Mutating a nanobody against an ABM domain-containing protein

The target is an ABM domain-containing protein from Actinomycetes: MLIFVNLFRVHGNPDDFERTFADTSAFMTKKDGYRRHRLVRVNGDEPRYLNIAEWADEGALRAAVADPLFEPHARALREHASSESLLCEVVQEYQA

The starting nanobody, numbered sequentially along its chain, is: QVQLQESGGGLVQAGGSLRLSCAASGITISDNKMAWYRQTPGKQRERIAIITYSGKKYYVDSVKGRFTISRDDAKNTMYLQMNSLIPEDTAVYYCNLTYGDNIFDRDFWGRGTQVTVSS

Predicted starting complex, target first:
């Protein structure tokens, strides 16, 4: 299982960013190996968001982003925000 | 090979103006988000102006109304017009281009140009 994390720092309108992200979500939820994701807003005045996504593996994520139809989504998100991306493995997991 | 080269820095009296240029080669600026940063010794580099794919412009409060970011796509060159300069604007100014490789952003930087504002 791959955990994919993005930090977005929005420099435009946060509502436009959220709508653009929703369009990207509609694309990604149909891709093979997609599991789930959350877009969360970081508490505070600064409009920062985290996308926390689960994929079957890194290969599945890389195949999804290699689809030419992803390119317009990537460009649209960059219009509203800068981002940092992290590919993570689970090293500890706990459940209540 | 992507290269960014700043020019137009120098010494200027308070209240004066400068125009910085950033010439890009190896990449088309109109397809990418570009920005100006500045840095004073001992501080983190601060992003002060952004121009997006669509030509939308964003500024930090400290430069709003005084600085204008622009680009000339035909010359593959970005500009920063700096008016009403104050000594606090003294810094090294860096050109930045953000290229997206789908899920990863890559930043390219110029070498910087010194702006010194004397009182």
């Amino acid at each position: 299982m791959l955990i994919f994390v993005n930090l977005f720092r929005v420099h435009g309108n946060p509502d436009d960013f959220e709508r653009t992200f929703a369009d990207t979500s509609a694309f990604m939820t149909k891709k093979d190996g997609y599991r789930r994701h959350r877009l969360v807003r970081v508490n505070g005045d600064e409009p920062r968001y985290l996308n926390i996504a689960e994929w079957a593996d890194e290969g599945a994520l890389r195949a999804a982003v290699a689809d030419p139809l992803f390119e317009p989504h990537a460009r649209a998100l960059r219009e509203h925000a800068s981002s940092e991306s992290l590919l993570c493995e689970v090293v500890q997991e706990y459940q209540a | 090979q992507v290269q960014l080269q700043e020019s137009g820095g120098g010494l200027v009296q308070a209240g004066g103006s400068l125009r910085l240029s950033c010439a890009a080669s190896g990449i088309t600026i109109s397809d990418n988000k570009m920005a100006w940063y500045r840095q004073t010794p001992g501080k983190q580099r601060e992003r002060i102006a952004i121009i997006t794919y669509s030509g939308k412009k964003y500024y930090v409060d400290s430069v709003k109304g005084r600085f204008t970011i622009s680009r000339d796509d035909a010359k593959n060159t970005m500009y920063l017009q700096m008016n009403s300069l104050i000594p606090e604007d003294t810094a090294v100014y860096y050109c930045n281009l953000t290229y997206g490789d789908n899920i990863f952003d890559r930043d390219f930087w110029g070498r910087g140009t010194q702006v010194t504002v004397s009182s």

All structures and binding outcomes here are computed predictions, and none has been measured.

1. With T52->Y, the binder's predicted hold on the target loosens sharply. In the starting design, this CDR2 threonine lies against target E79 and hydrogen-bonds to it. With tyrosine, no reliable binding position emerges, perhaps because the ring is too large for the space. The starting design remains the parent sequence, the one on which new mutations are made.

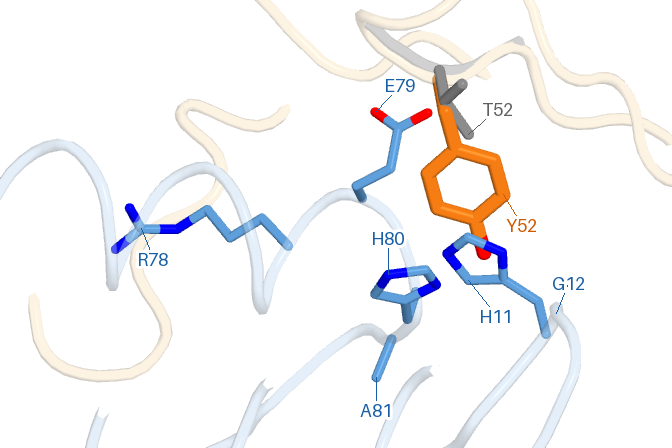
T52->Y is overlaid on the parent's pose, with the old side chain gray, the new one orange, and target residues including H11, R78 and E79 blue. Dashes in these pictures mark polar contacts in a single prediction; only those that persist from model to model count as bonds in the text.

2. Y58->L + G100->K yields a binder expected to grip far less firmly than the parent sequence. Binder Y58 in CDR2 rests on target H11 and G12, while G100 in CDR3 just grazes target R78. The double mutant cannot be placed with confidence and is dropped. Losing the ring could be responsible, as could putting a positive charge beside an arginine, but this design cannot separate the two.

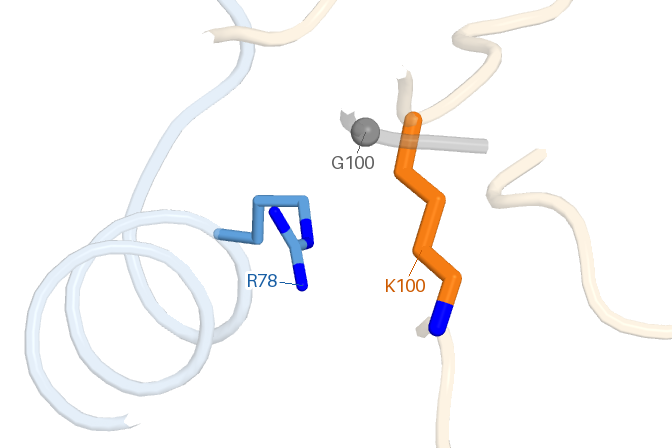
G100->K is shown with target R78.

3. D105->I is predicted to lower affinity greatly. The CDR3 aspartate forms a salt bridge with target R78, which an uncharged isoleucine cannot do. That loss probably explains why the mutant has no well-defined pose, and D105 stays.

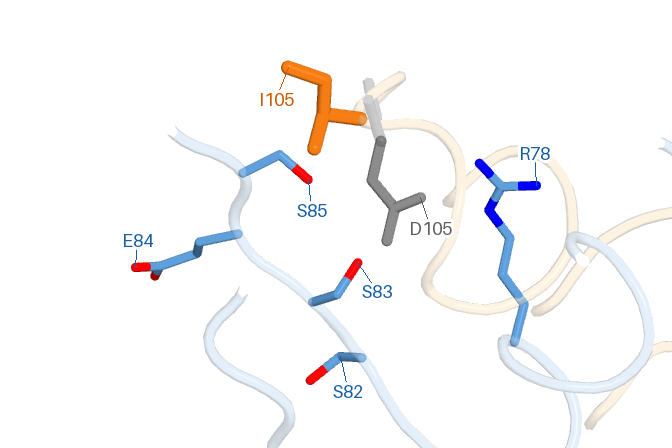
D105->I is overlaid on the parent's pose near target R78, S83 and S85.

4. With N102->E, the modelled hold on the target tightens. The CDR3 asparagine touches target V65 and F70 and hydrogen-bonds to the V65 backbone. Glutamate still touches V65 and keeps a backbone hydrogen bond to target R78, but gives up the other two interactions. Binder Y53 also stops resting against target E79. These losses do not explain the gain, though a negative charge may suit the neighborhood of R78. This design becomes the parent sequence.

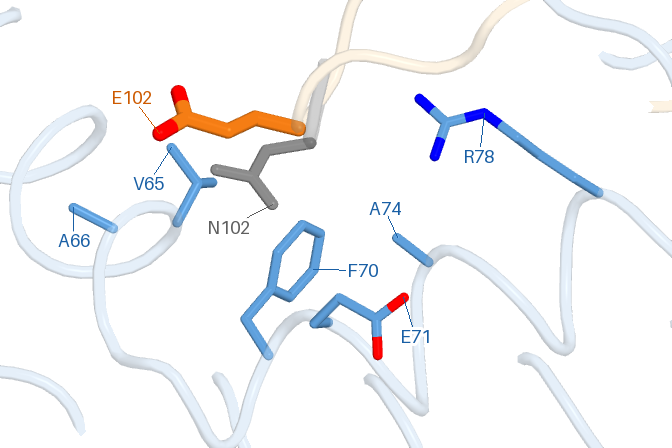
N102->E is shown among target residues including V65, F70 and R78.

5. I103->A gives a much weaker predicted grip than the parent sequence. The CDR3 isoleucine nestles against a hydrophobic patch of target F4, V65 and F70, with its backbone hydrogen-bonded to target S85. Alanine leaves the binding mode uncertain, plausibly because a lone methyl group covers too little of that patch. I103 is kept.

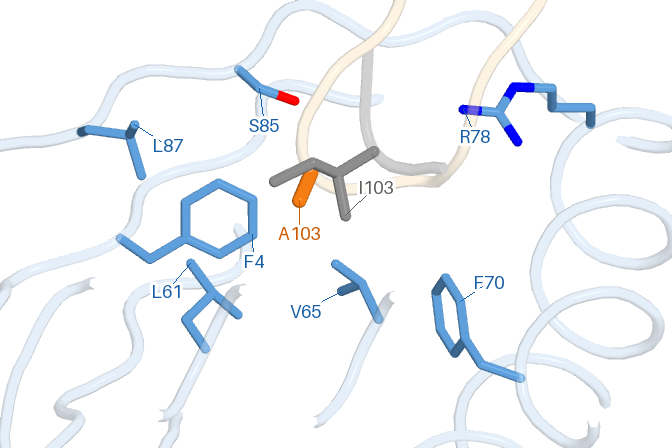
I103->A is shown with target residues including F4, V65, F70 and S85.

6. In the model, E102->I lowers affinity steeply. Binder E102 touches target V65 and bonds through its backbone to target R78, whereas the isoleucine design finds no convincing fit. A hydrophobic neighbor does not always call for a hydrophobic partner: since asparagine and glutamate both fare better, this position seems to prefer a polar side chain, or one without a branch next to the backbone. E102 stays.

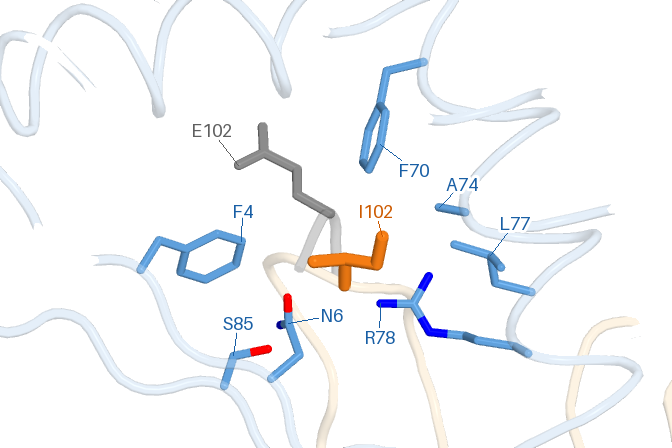
E102->I is overlaid on the parent's pose near target F70, A74 and R78.

7. With F104->N, the computed hold becomes much looser. The CDR3 phenylalanine lies across target strand residues S85 and L87, and its backbone bonds to target R78. Asparagine merely brushes target R62. Other contacts shift as well: binder D105 gains a hydrogen bond to target S83, while binder E102 loses its bond to R78. A small polar group probably cannot replace the ring's broad surface, and the mutation is discarded.

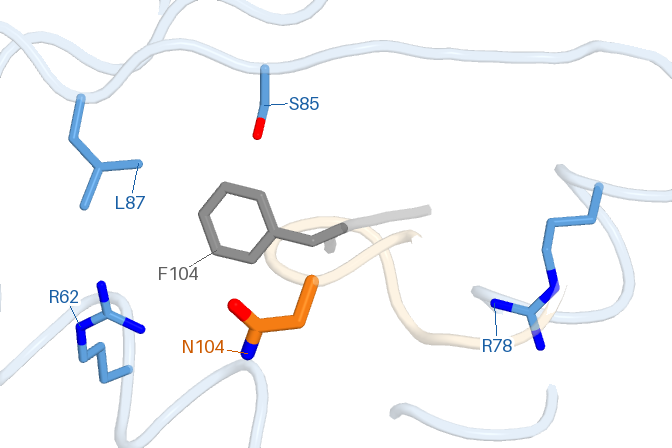
F104->N is shown with target R62, R78, S85 and L87.

8. K33->T yields a binder predicted to grip less firmly than the parent sequence. The CDR1 lysine runs alongside target H11 and hydrogen-bonds to the backbone of target R78 and A81. Threonine, apparently too short to do the same, only skims R78, and binder Y53 and F104 lose contacts with that arginine. K33 is retained.

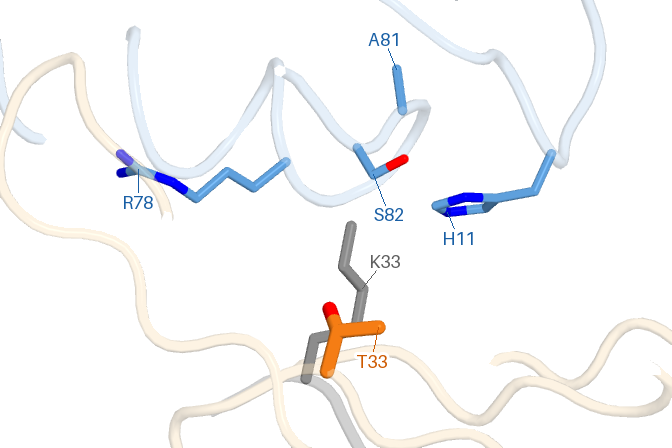
K33->T is shown with target H11, R78, A81 and S82.

9. I50->L + S54->T is predicted to boost affinity. Both positions are in CDR2. Leucine touches target H11 as isoleucine does, while threonine keeps serine's side-chain and backbone hydrogen bonds to target E79 and adds packing against it. Binder K33 now also leans on target R78, and binder Y53 again leans on E79. Threonine's extra methyl group may make the fit snugger, but neither mutation can be credited alone. Both enter the parent sequence.

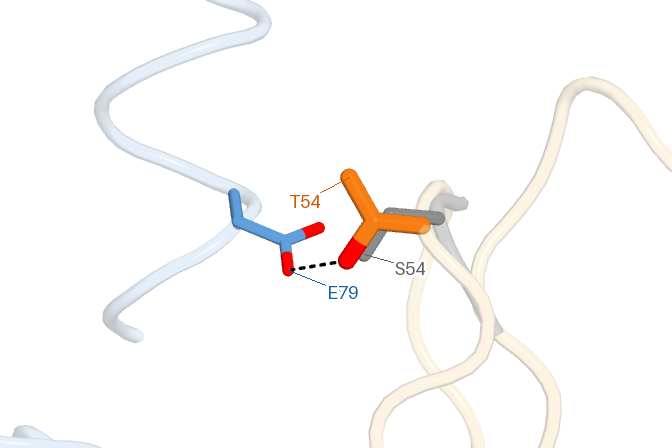
S54->T is shown with target E79.

10. With D105->S, the predicted hold slackens drastically. The binder gives up the charge that pairs with target R78, and no dependable pose remains. Small, polar serine and hydrophobic isoleucine both fare badly here, which suggests that the negative charge itself matters. The parent sequence is unchanged.

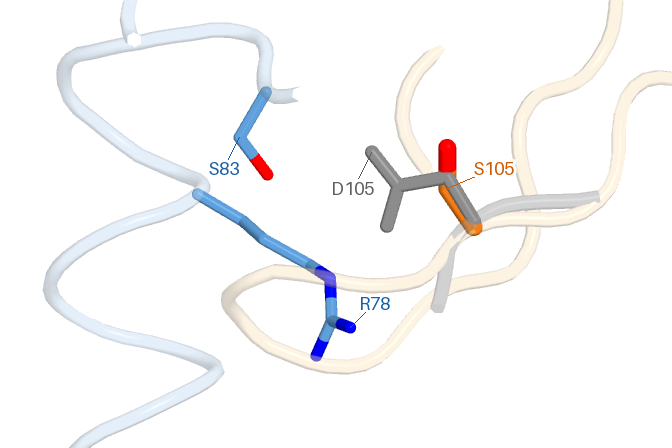
D105->S is overlaid on the parent's pose beside target R78 and S83.

11. T52->S gives a weaker modelled grip than the parent sequence. Serine preserves the hydrogen bond to target E79 but loses threonine's packing against it. Together with the tyrosine result, this suggests a closely fitted site with room for a hydroxyl and a methyl group, but not for a ring. T52 stays.

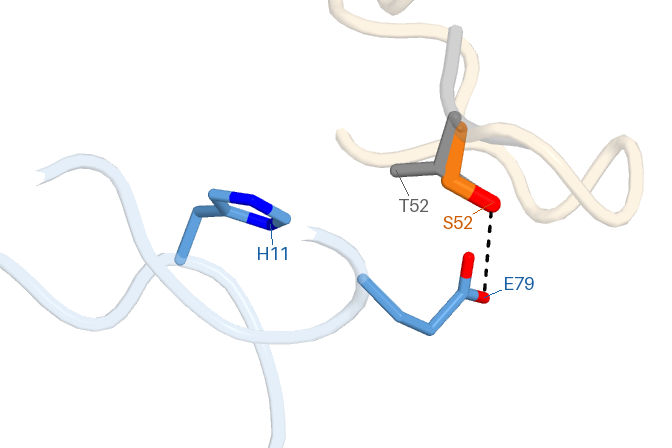
T52->S is shown with target H11 and E79.

12. F104->W is expected to reduce affinity severely. Phenylalanine sits on target S85 and L87, but with tryptophan the binder has no clear placement. Being aromatic is evidently not enough, and the larger ring system may not fit against this strand. The parent sequence keeps F104.

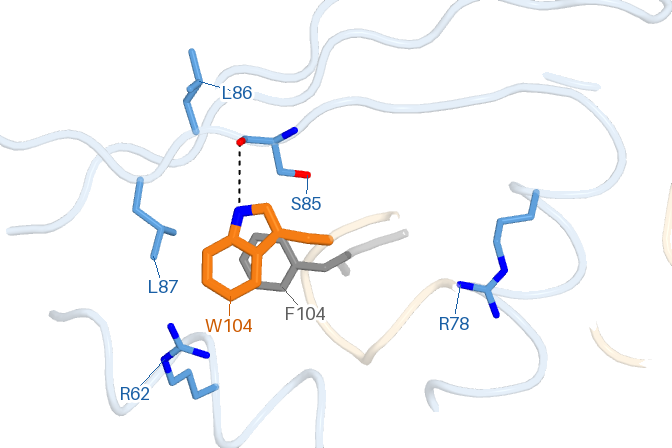
F104->W is shown with target residues including R62, S85 and L87.

13. With K33->D + Y53->S, the computed hold loosens greatly. Binder K33 contacts target H11, R78 and A81, while Y53 in CDR2 spreads over target R75, R78 and E79. The mutant's pose is unresolved, and it is set aside. Aspartate cannot donate lysine's hydrogen bonds to backbone carbonyls, and serine lacks tyrosine's surface, so either change could contribute.

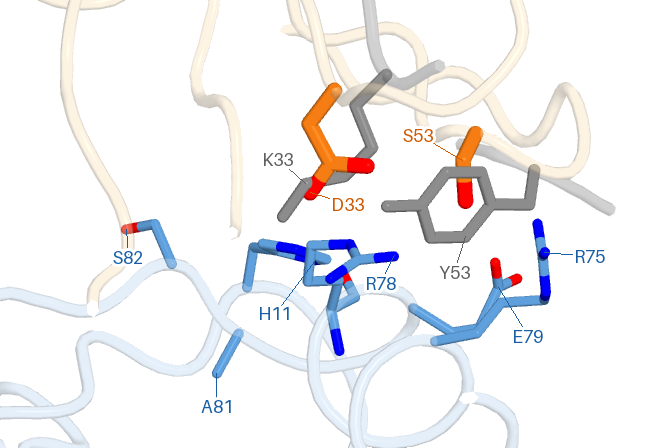
K33->D + Y53->S is shown with target residues including H11, R75, R78 and E79.

14. S30->P + K33->E yields a binder predicted to grip far less firmly than the parent sequence. In CDR1, S30 has only a glancing contact with target R75, whereas K33 bonds to the target backbone. No trustworthy complex emerges, and neither mutation is kept. Losing the lysine is a likely cause, consistent with K33->T, but proline could also distort the loop.

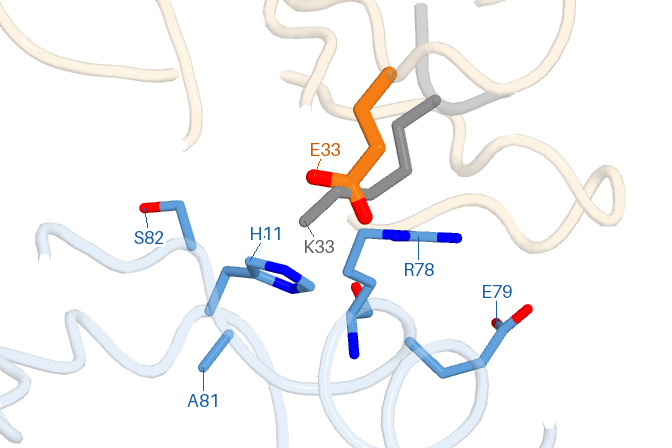
K33->E is shown with target residues including H11, R78 and A81.

15. According to the model, G100->L raises affinity. Glycine scarcely reaches target R78, whereas leucine lies against A74, R75 and R78 on the target helix. The backbone hydrogen bonding to R78 moves from binder E102 and F104 to I103, and binder D105 gains a bond to the backbone of target S83. Arginine has a hydrocarbon stem beneath its charged tip, so leucine plausibly helps by covering nonpolar surface that glycine leaves open. L100 joins the parent sequence.

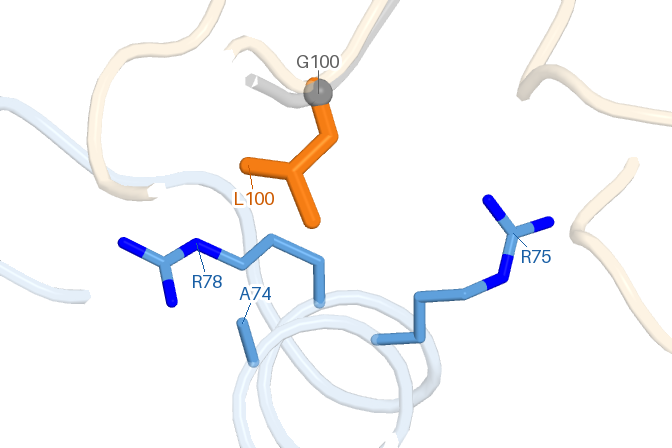
G100->L is shown with target A74, R75 and R78.

16. With Y53->F + F104->L, the predicted hold weakens by a wide margin. Binder F53 keeps the tyrosine's contacts with target R75, R78 and E79. Binder L104, however, loses the packing on target S85 and L87 and only grazes R78 and S85, while binder E102 comes away from target V65. The contacts point to position 104 as the likelier cause, although neither mutation is tested alone. Both are dropped.

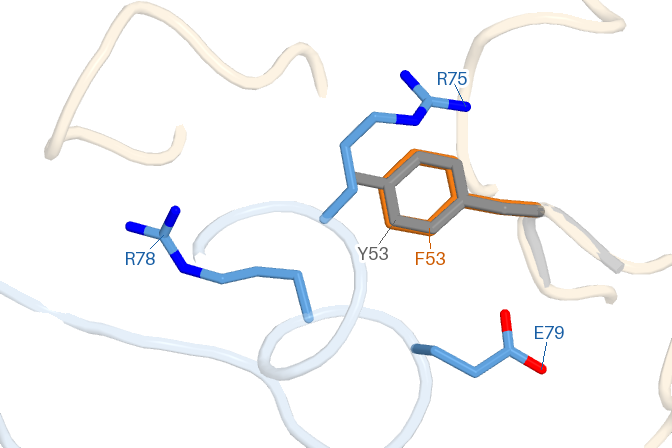
Y53->F is shown with target R75, R78 and E79.

17. L100->S + D105->S leaves a far weaker expected grip than the parent sequence. It removes both the leucine covering the target helix and the aspartate paired with target R78, and the binder no longer docks convincingly. D105->S is very damaging alone in design 10, so the cost of L100->S cannot be judged here. The parent sequence stands.

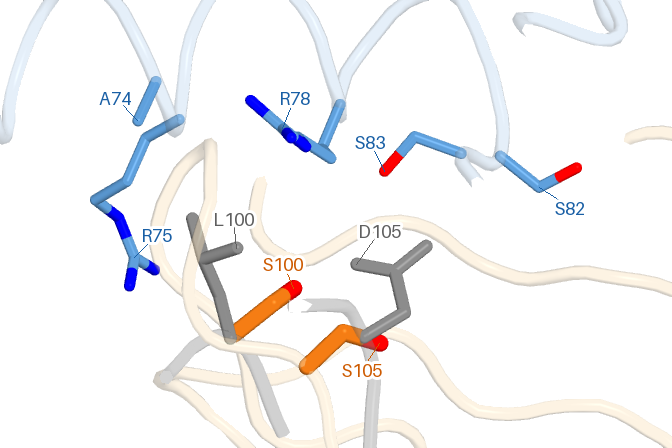
L100->S + D105->S is overlaid on the parent's pose near target A74, R75, R78 and S83.

18. Y58->N is predicted to cut affinity sharply. Tyrosine covers target loop residues H11 and G12, while asparagine makes no lasting contact with the target. Elsewhere, binder K33, Y53 and E102 lose their packing against target R78, E79 and V65, respectively. The ring may therefore help seat the whole binder, an idea also compatible with design 2. Y58 is kept.

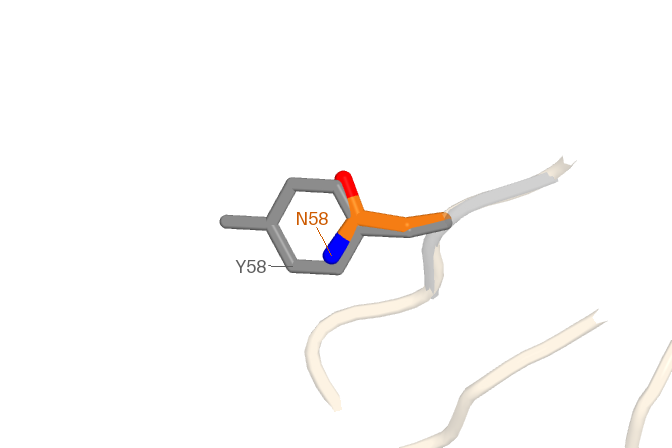
Y58->N is shown with the parent binder overlaid on the new pose and no target residue near enough to draw.

The best overall is design 15, which carries I50->L + S54->T + G100->L + N102->E. Its complex is modelled with confidence, and it is predicted to bind far better than the starting nanobody.

Its sequence is: QVQLQESGGGLVQAGGSLRLSCAASGITISDNKMAWYRQTPGKQRERIALITYTGKKYYVDSVKGRFTISRDDAKNTMYLQMNSLIPEDTAVYYCNLTYLDEIFDRDFWGRGTQVTVSS

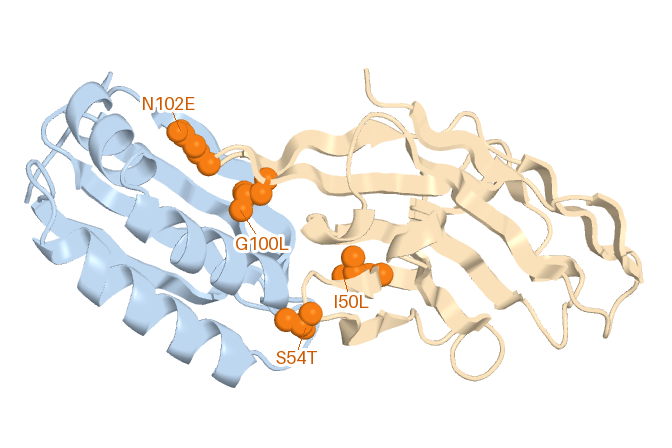
The final complex has the target in pale blue and the binder in pale orange, with side chains that differ from the start as orange spheres.

The predictions favor a binder that surrounds target R78 with complementary chemistry: a negative charge at binder position 105, a leucine at 100 lying along the helix, and a long lysine at 33 reaching the target backbone. Around target E79, they favor small hydroxyl-bearing side chains at binder positions 52 and 54, with threonine preferred at 52, and an aromatic ring lies between them at 53. The support for binder T54 and L50 applies only to the pair.

On either side, the favored binder sets Y58 against target H11 and G12, I103 against target F4, V65 and F70, and F104 against target S85 and L87. Glutamate is the best residue tried at binder position 102. The predictions argue against removing the charge at 105, replacing the lysine at 33, shrinking 58 or 103, putting a bulky ring at 52 or an isoleucine at 102, and exchanging F104 for a smaller or larger side chain.